Mutating an antibody against a Flavobacteriaceae HTH psq-type domain

The target is an HTH psq-type (helix-turn-helix) domain-containing protein from Flavobacteriaceae, and the sequence may cover just one domain.

Target sequence: MNTGKKSYQKVTLETKLFVVDQILNGQVSTNFASKKYDVPRTTISYWIRKYSTLVQQNTGMSKNDEIKV

Starting antibody Fv: VH: QVQLVQSGAEVKKPGASVKVSCKASGYTFTSYDYHWVRQAPGQGLEWMGTIDPKINIKNYAQKFQGRVSMTRDTSTSTVYMELSSLRYEDTAVYYCARTLEVDDDDDGVAVTDGLGYWGQGTLVTVSS VL: QSVLTQPASVSGSPGQSITISCTGTSSDIDDDDVVSWYQQHPGKAPKLMIYEVSKRASGVSSRFSGSKSGNTASLTISGLQAEDEADYYCFSYTLNLGYVFGGGTKLTVL

Modelled complex:
Amino acid sequence: MNTGKKSYQKVTLETKLFVVDQILNGQVSTNFASKKYDVPRTTISYWIRKYSTLVQQNTGMSKNDEIKV
Amino acid sequence: QVQLVQSGAEVKKPGASVKVSCKASGYTFTSYDYHWVRQAPGQGLEWMGTIDPKINIKNYAQKFQGRVSMTRDTSTSTVYMELSSLRYEDTAVYYCARTLEVDDDDDGVAVTDGLGYWGQGTLVTVSS
Amino acid sequence: QSVLTQPASVSGSPGQSITISCTGTSSDIDDDDVVSWYQQHPGKAPKLMIYEVSKRASGVSSRFSGSKSGNTASLTISGLQAEDEADYYCFSYTLNLGYVFGGGTKLTVL
Repeated sequence: MNTGKKSYQKVTLETKLFVVDQILNGQVSTNFASKKYDVPRTTISYWIRKYSTLVQQNTGMSKNDEIKV
Repeated sequence: QVQLVQSGAEVKKPGASVKVSCKASGYTFTSYDYHWVRQAPGQGLEWMGTIDPKINIKNYAQKFQGRVSMTRDTSTSTVYMELSSLRYEDTAVYYCARTLEVDDDDDGVAVTDGLGYWGQGTLVTVSS
Repeated sequence: QSVLTQPASVSGSPGQSITISCTGTSSDIDDDDVVSWYQQHPGKAPKLMIYEVSKRASGVSSRFSGSKSGNTASLTISGLQAEDEADYYCFSYTLNLGYVFGGGTKLTVL
């Protein structure tokens, strides 16, 4: 039961990709991103594992990738 | 009740392709990641790739890059794995698996990569 | 062959404790712990035992525990029972290869 759980602002896909890009380029740490976006470090690490290939290959999204911005 | 039900066993010739399905039920299909894992007879588990069906992002093991395609059909709550240019060493049981915890999309909730739920496996035999 | 190295086999007697190791190489990008452990009985699908290094999956006996030190994760099974006889695999993420299973460890209960 989620009783007492606050409503969080949604983190958009665009923001997740931006955060991953910043971390991979050494601009921010996972700890800093975790605090700034109020998400656990494990979630930041998961974004890195999921999105790193996409971020490193291309910032442009195609319809075939079905990544929403 | 979470269930992952895979398509039945297949016998294929070298050079053919196989497409294995994994139908999810008992939960919101698009809220989890799905992994494909295979196991050749007498061998260990081998990770093949993952798909996020909500945004259709896929990551394939380098070994299978160019031969594997992972897709999904949200209307039937089904993920698919297709392996082409089959060889004798592709004979294996192929499993789909779902991650244990849910990410509330775009909310930044913690997610784990533990594979908490597994399909029953699909034997694919490559034989001439 | 796997970059995650497990012993091929371990054995123990009923009531003993045993530990299965899983050793990888260092990673510089992901400082989070994603190691999970799977039990597989012959002819069955794998079963998740431990995730995030040390967390037990729902319904898993407290006899199973996980830990990590440096590049080595460990699965410890205390109070060995006959039904613990199975193959055990670690699973983790690597920067170079993505997700990878360890080579597997056959546990024999004598």

The site is mostly helical, taking in target K16 and the stretch from R41 to Y51, along with loop residues such as Y8 and K10. Antibody residues are marked heavy-chain or light-chain and numbered sequentially along each chain; unmarked residues belong to the target. All structures and binding effects here come from computation, and none is an experimental measurement. The starting antibody, which has no reliably modelled position on the target, is the first working design.

1. What do heavy-chain D106->E and light-chain D32->P and Y93->D do together? Prediction: The design ranks lower. They lengthen an acid in CDR-H3, replace one with proline in CDR-L1 and exchange a CDR-L3 ring for an acid. Neither version docks reliably, so contacts cannot explain the drop.

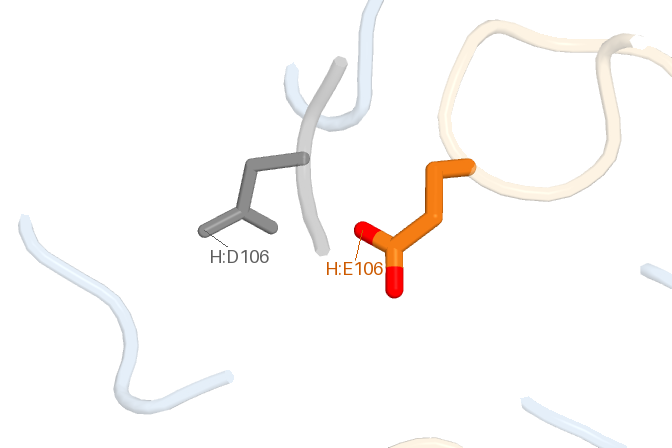
Heavy-chain D106->E in an overlay, with the old side chain gray and the new one orange; target residues, blue in these close-ups, are too distant to appear. Only one of the repeated predictions is pictured each time, with dashes for its possible hydrogen bonds; a bond that most other predictions lack is treated as absent in the text.

2. How does the antibody fare with heavy-chain D33->E and L100->S and light-chain L97->V? Prediction: Modelled binding is essentially unchanged. A longer acid in CDR-H1 and smaller side chains in CDR-H3 and CDR-L3 leave its placement uncertain.

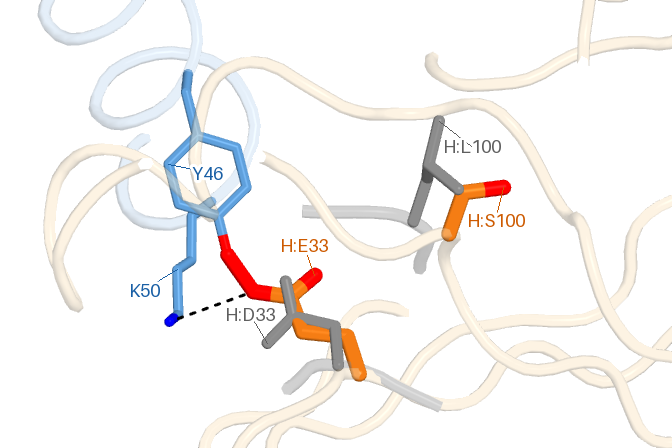
Heavy-chain D33->E and L100->S with target Y46 and K50.

3. What follows from heavy-chain D113->T with light-chain D32->N and Y93->F? Prediction: The design ranks about level. Two negative charges and a hydroxyl on an aromatic ring are removed, and no dependable pose emerges.

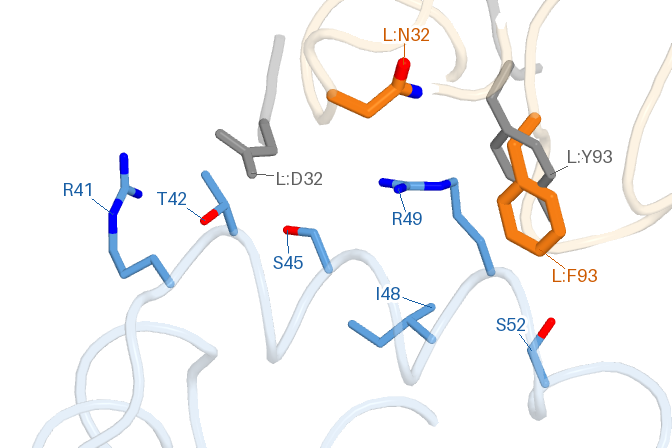
Light-chain Y93->F and D32->N with target R41, S45, I48 and R49.

4. What about heavy-chain I55->P and D106->T with light-chain Y93->G? Prediction: Computed binding is reduced. Proline constrains the CDR-H2 backbone, CDR-H3 loses a charge and glycine removes the CDR-L3 ring, but there are no trustworthy contacts to show which matters.

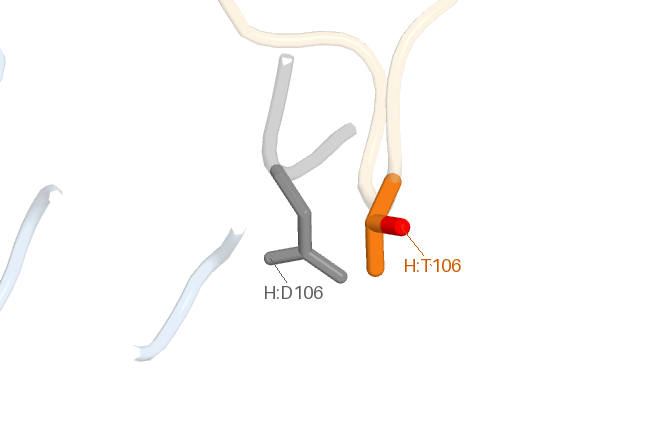
Heavy-chain D106->T in an overlay, with no target residue near enough to draw.

5. How do heavy-chain I57->F and light-chain V34->D and Y93->L compare? Prediction: They rank below the working design. CDR-H2 gains a ring, CDR-L1 gains an acid and CDR-L3 loses a ring. The pose remains unresolved, as does the cause.

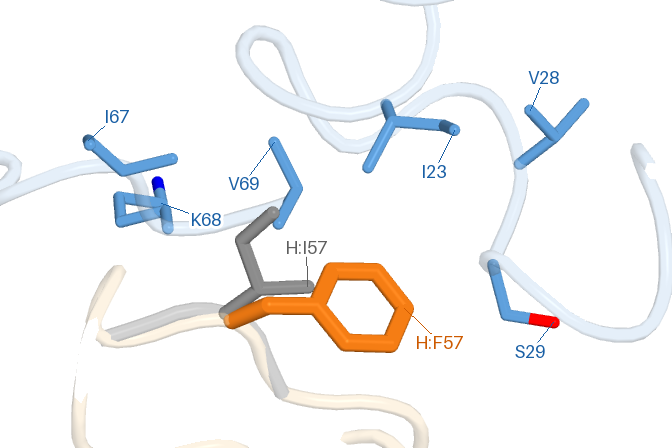
Heavy-chain I57->F in an overlay with target I23, V28, S29 and V69.

6. What does heavy-chain V109->I do alone? Prediction: Expected binding is about the same. The slightly larger CDR-H3 side chain rests against target Y8, where the valine had no reliable placement. That contact brings no clear gain, and the mutation is not kept.

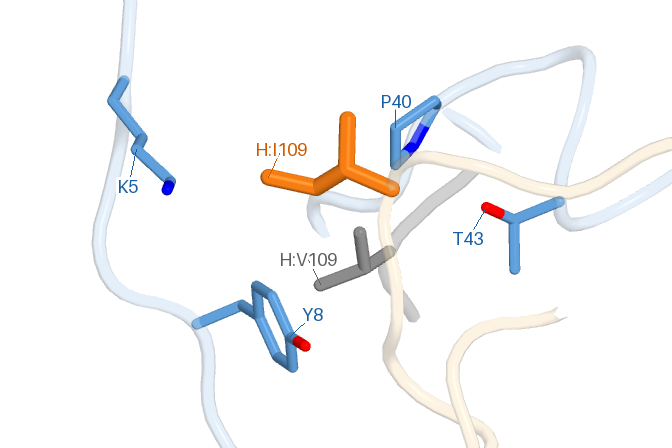
Heavy-chain V109->I with target K5, Y8, P40 and T43.

7. And heavy-chain G108->N alone? Prediction: The ranking is essentially unchanged. Replacing flexible glycine with a polar amide in CDR-H3 gives no settled pose.

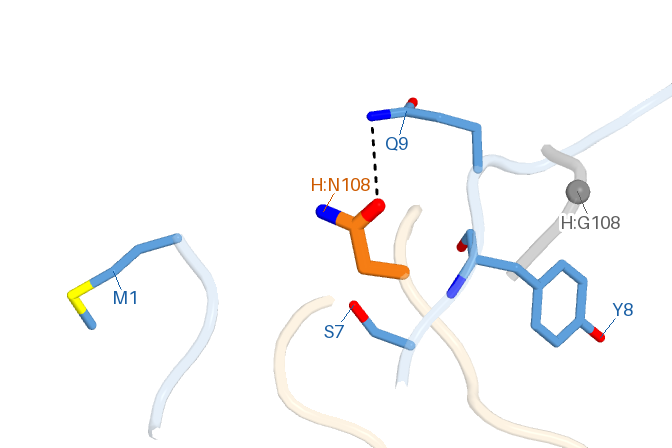
Heavy-chain G108->N in an overlay with target M1, S7, Y8 and Q9.

8. What comes of heavy-chain D52->G with light-chain D30->S and Y93->L? Prediction: Modelled binding is reduced. CDR-H2 and CDR-L1 each lose an acid, and CDR-L3 loses its ring at this position. Docking is too uncertain to assign a cause.

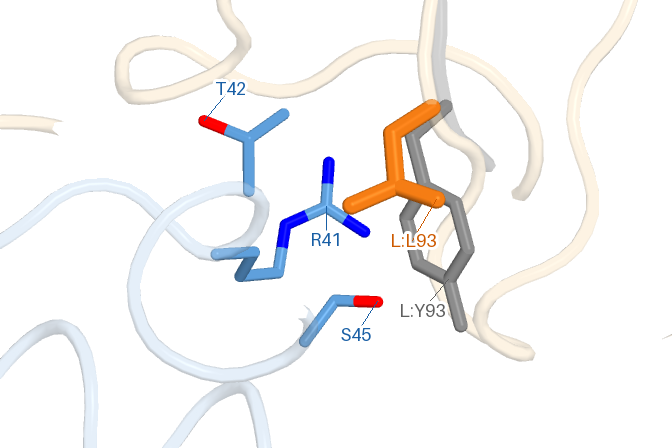
Light-chain Y93->L in an overlay with target R41, T42 and S45.

9. Where do heavy-chain N56->G and A110->E with light-chain Y93->W place the design? Prediction: It ranks about the same. A more flexible CDR-H2, another CDR-H3 acid and a larger CDR-L3 ring still yield no reliable interface.

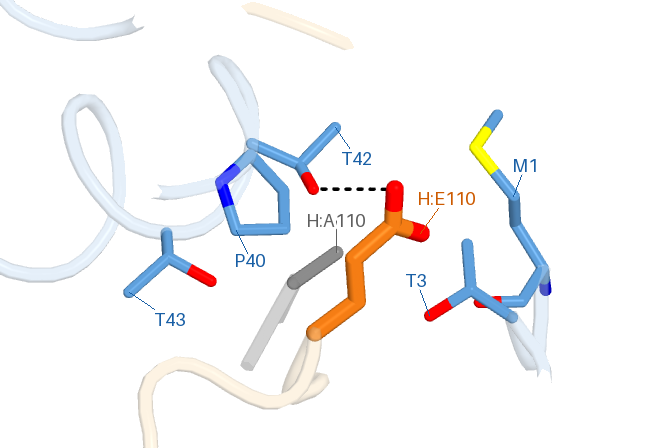
Heavy-chain A110->E with target P40, T42 and T43.

10. What is the effect of heavy-chain D106->E with light-chain Y93->R and Y99->F? Prediction: The design ranks lower, again without dependable contacts. Every design so far with a nonaromatic residue at light-chain 93 has dropped, while those with phenylalanine or tryptophan have held level. That suggests a preference for a ring, although other mutations always came along. The starting antibody remains the working design.

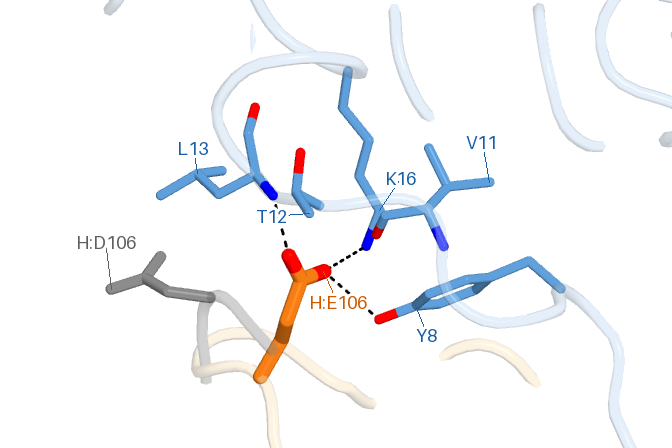
Heavy-chain D106->E in an overlay with target Y8, V11, L13 and K16.

11. What does heavy-chain D107->P do alone? Prediction: Computed binding is greatly improved, and this becomes the working design. The antibody now adopts a defined pose, with the CDR-H3 proline nestled against target Y8 and V39. The position ends a run of five aspartates. A nonpolar ring probably suits these aromatic and aliphatic neighbors better than a charge does, and it may also steady the loop.

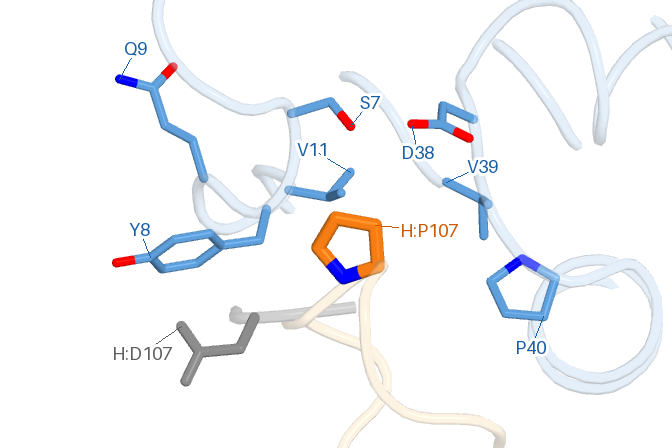
Heavy-chain D107->P in an overlay with target Y8, V11, V39 and P40.

12. What happens with heavy-chain P107->D and A110->E and light-chain Y93->W? Prediction: The design ranks far lower. The defined pose disappears, taking with it heavy-chain P107's contacts with Y8 and V39 and light-chain Y93's with R49. Restoring aspartate is the likeliest cause, since it reverses the single mutation that gave such a large gain.

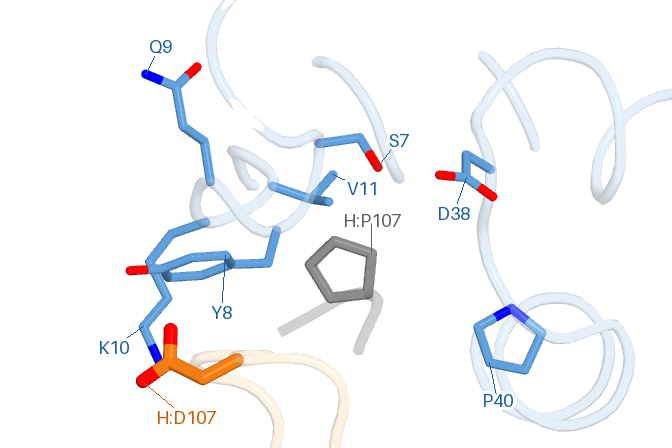
Heavy-chain P107->D, overlaid on the earlier pose, with target Y8, K10, V11 and D38.

13. How about heavy-chain P107->A with light-chain D32->L and Y99->F? Prediction: Expected binding is reduced. The alanine keeps contact with V39 but loses Y8. Light-chain D32 had a salt bridge to R41 and a hydrogen bond to S45, whereas leucine only grazes S45. Light-chain F99 still lies against R49 but lacks the hydroxyl for tyrosine's hydrogen bond. Elsewhere, heavy-chain D33 loses its salt bridge to K50, and heavy-chain D104 its packing on K16 and backbone hydrogen bond to W47. Any of the three mutations could contribute.

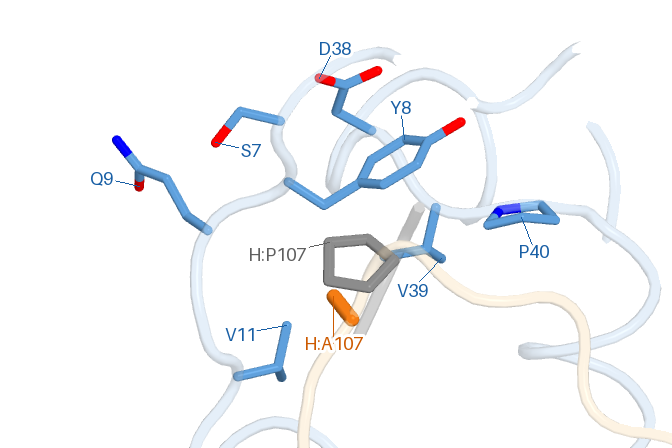
Heavy-chain P107->A with target Y8, V11, V39 and P40.

14. What does heavy-chain D113->S do alone? Prediction: It ranks below the working design. The CDR-H3 aspartate lay against Y46 and formed a salt bridge with R49; the shorter, neutral serine holds no lasting contact. The pose shifts, and heavy-chain D33 and V102 lose interactions with Y46. New contacts from heavy-chain I57 to K50 and heavy-chain N59 to R49 do not compensate. The acid appears to anchor this pose, which may explain why replacing it in design 3, before a pose was established, showed no net cost.

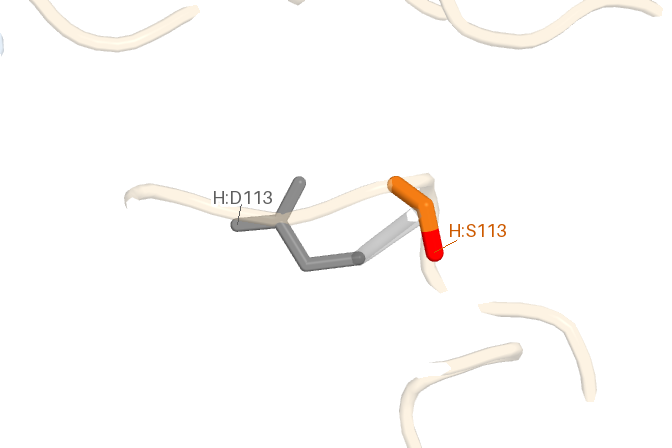
Heavy-chain D113->S in an overlay, with no target residue within drawing distance.

15. What results from heavy-chain D33->W, D52->G and D103->N? Prediction: Modelled binding is sharply reduced, and the antibody no longer docks reliably. Heavy-chain D33 and D52 both formed salt bridges with K50, and the former also hydrogen-bonded to Y46, while heavy-chain D103 only brushed K10. Removing both partners of K50 is a plausible cause, as is tryptophan's bulk, but the design does not separate them.

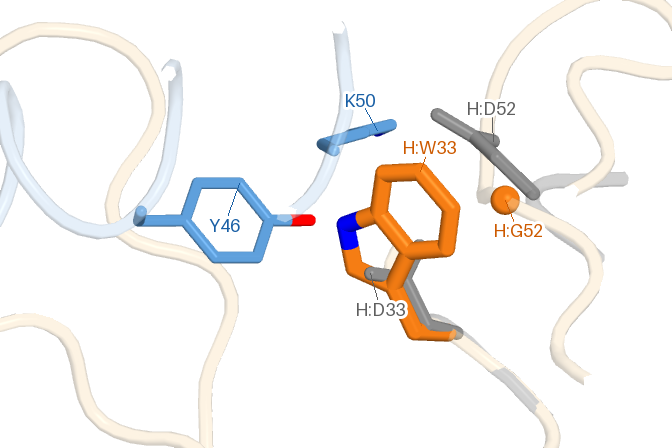
Heavy-chain D33->W and D52->G, overlaid on the earlier pose, with target Y46 and K50.

16. How do heavy-chain V102->T and A110->E fare with light-chain Y93->W? Prediction: Computed binding is improved, and all three join the working design. Threonine, similar in shape to valine, retains the contact with Y46. Glutamate lightly touches P40 and T42, where alanine had no steady partner. The broader tryptophan ring covers I48 as well as R49, and heavy-chain D104 trades packing on K16 for a salt bridge to K50. The extra nonpolar contact may help, though no mutation is isolated. The glutamate and tryptophan also appeared in designs 9 and 12, so any benefit seems to depend on context, probably heavy-chain P107.

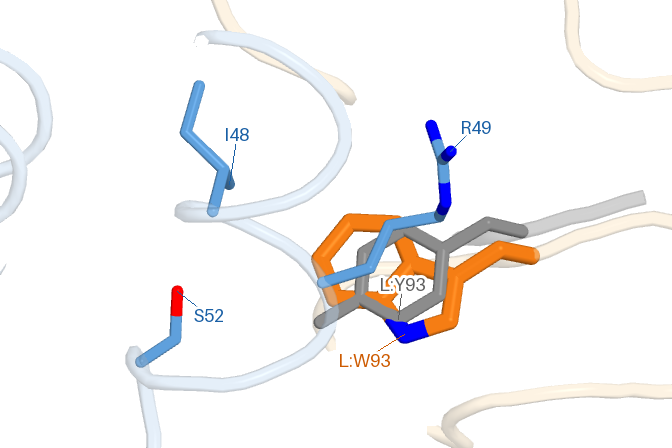
Light-chain Y93->W with target I48, R49 and S52.

17. What do heavy-chain I55->E, I57->V and G114->S do together? Prediction: The design ranks higher, and all three are carried forward. In CDR-H2, heavy-chain I55 only skimmed L13 and Y51. Glutamate forms salt bridges with K16 and K50, and both packs against and hydrogen-bonds to Y51. Heavy-chain 57 moves its contact from Y51 to K50, while heavy-chain 114 has no steady partner before or after. Heavy-chain D33 gains packing on Y46 but loses its K50 salt bridge, and heavy-chain D104 loses packing and a backbone hydrogen bond with W47. An acid between two lysines is the most plausible source of the gain, although it is not tested alone.

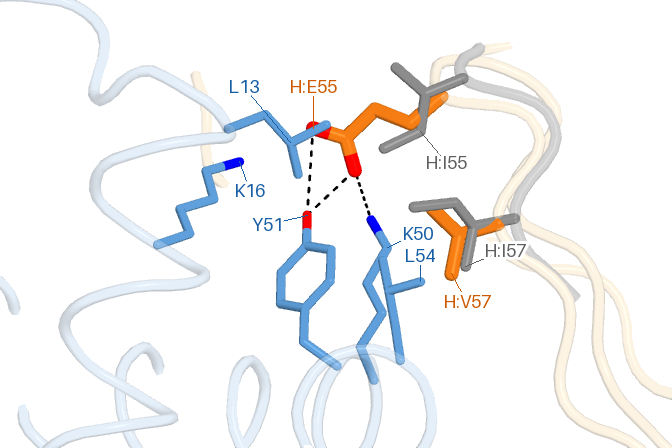
Heavy-chain I55->E and I57->V with target L13, K16, K50 and Y51.

Design 17 is the best overall, ranking far above the start with a confidently modelled interface. It carries heavy-chain I55->E, I57->V, V102->T, D107->P, A110->E and G114->S, plus light-chain Y93->W.

Final sequence: VH: QVQLVQSGAEVKKPGASVKVSCKASGYTFTSYDYHWVRQAPGQGLEWMGTIDPKENVKNYAQKFQGRVSMTRDTSTSTVYMELSSLRYEDTAVYYCARTLETDDDDPGVEVTDSLGYWGQGTLVTVSS VL: QSVLTQPASVSGSPGQSITISCTGTSSDIDDDDVVSWYQQHPGKAPKLMIYEVSKRASGVSSRFSGSKSGNTASLTISGLQAEDEADYYCFSWTLNLGYVFGGGTKLTVL

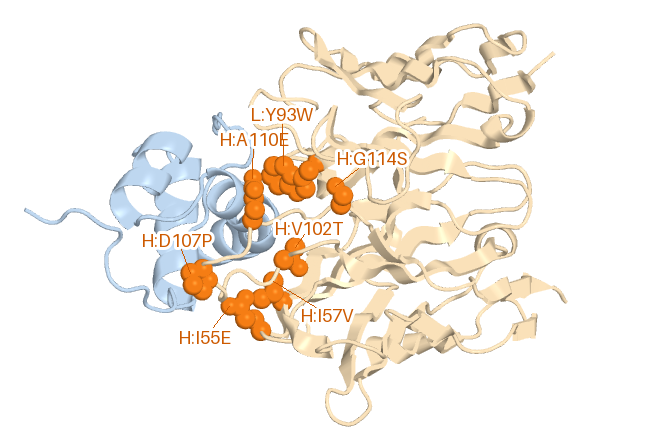
The whole final complex, with the target pale blue, the antibody pale orange and the side chains that differ from the start as orange spheres.

What does this target want from a binder? The predictions favor acids placed against its basic side chains: heavy-chain D52 and E55 at K50, heavy-chain E55 and D104 at K16, heavy-chain D105 at K10, heavy-chain D113 at R49 and light-chain D32 at R41. They also favor close packing around target Y46, supplied by heavy-chain D33, T102, D104, V111 and D113, with the first adding a hydrogen bond. Light-chain W93 provides a broad ring over I48 and R49, supported at R49 by light-chain V34 and Y99, while light-chain L95 meets L24.

Negative charge is not favored everywhere: beside target Y8, heavy-chain 107 does best as proline. The clearest things to avoid, each backed by a single-mutation comparison, are aspartate at heavy-chain 107 and serine in place of heavy-chain D113. With less certainty, since these mutations came in groups, the predictions also discourage stripping the acids around K50 or R41, removing the hydroxyl of light-chain Y99 and giving up the aromatic ring at light-chain 93.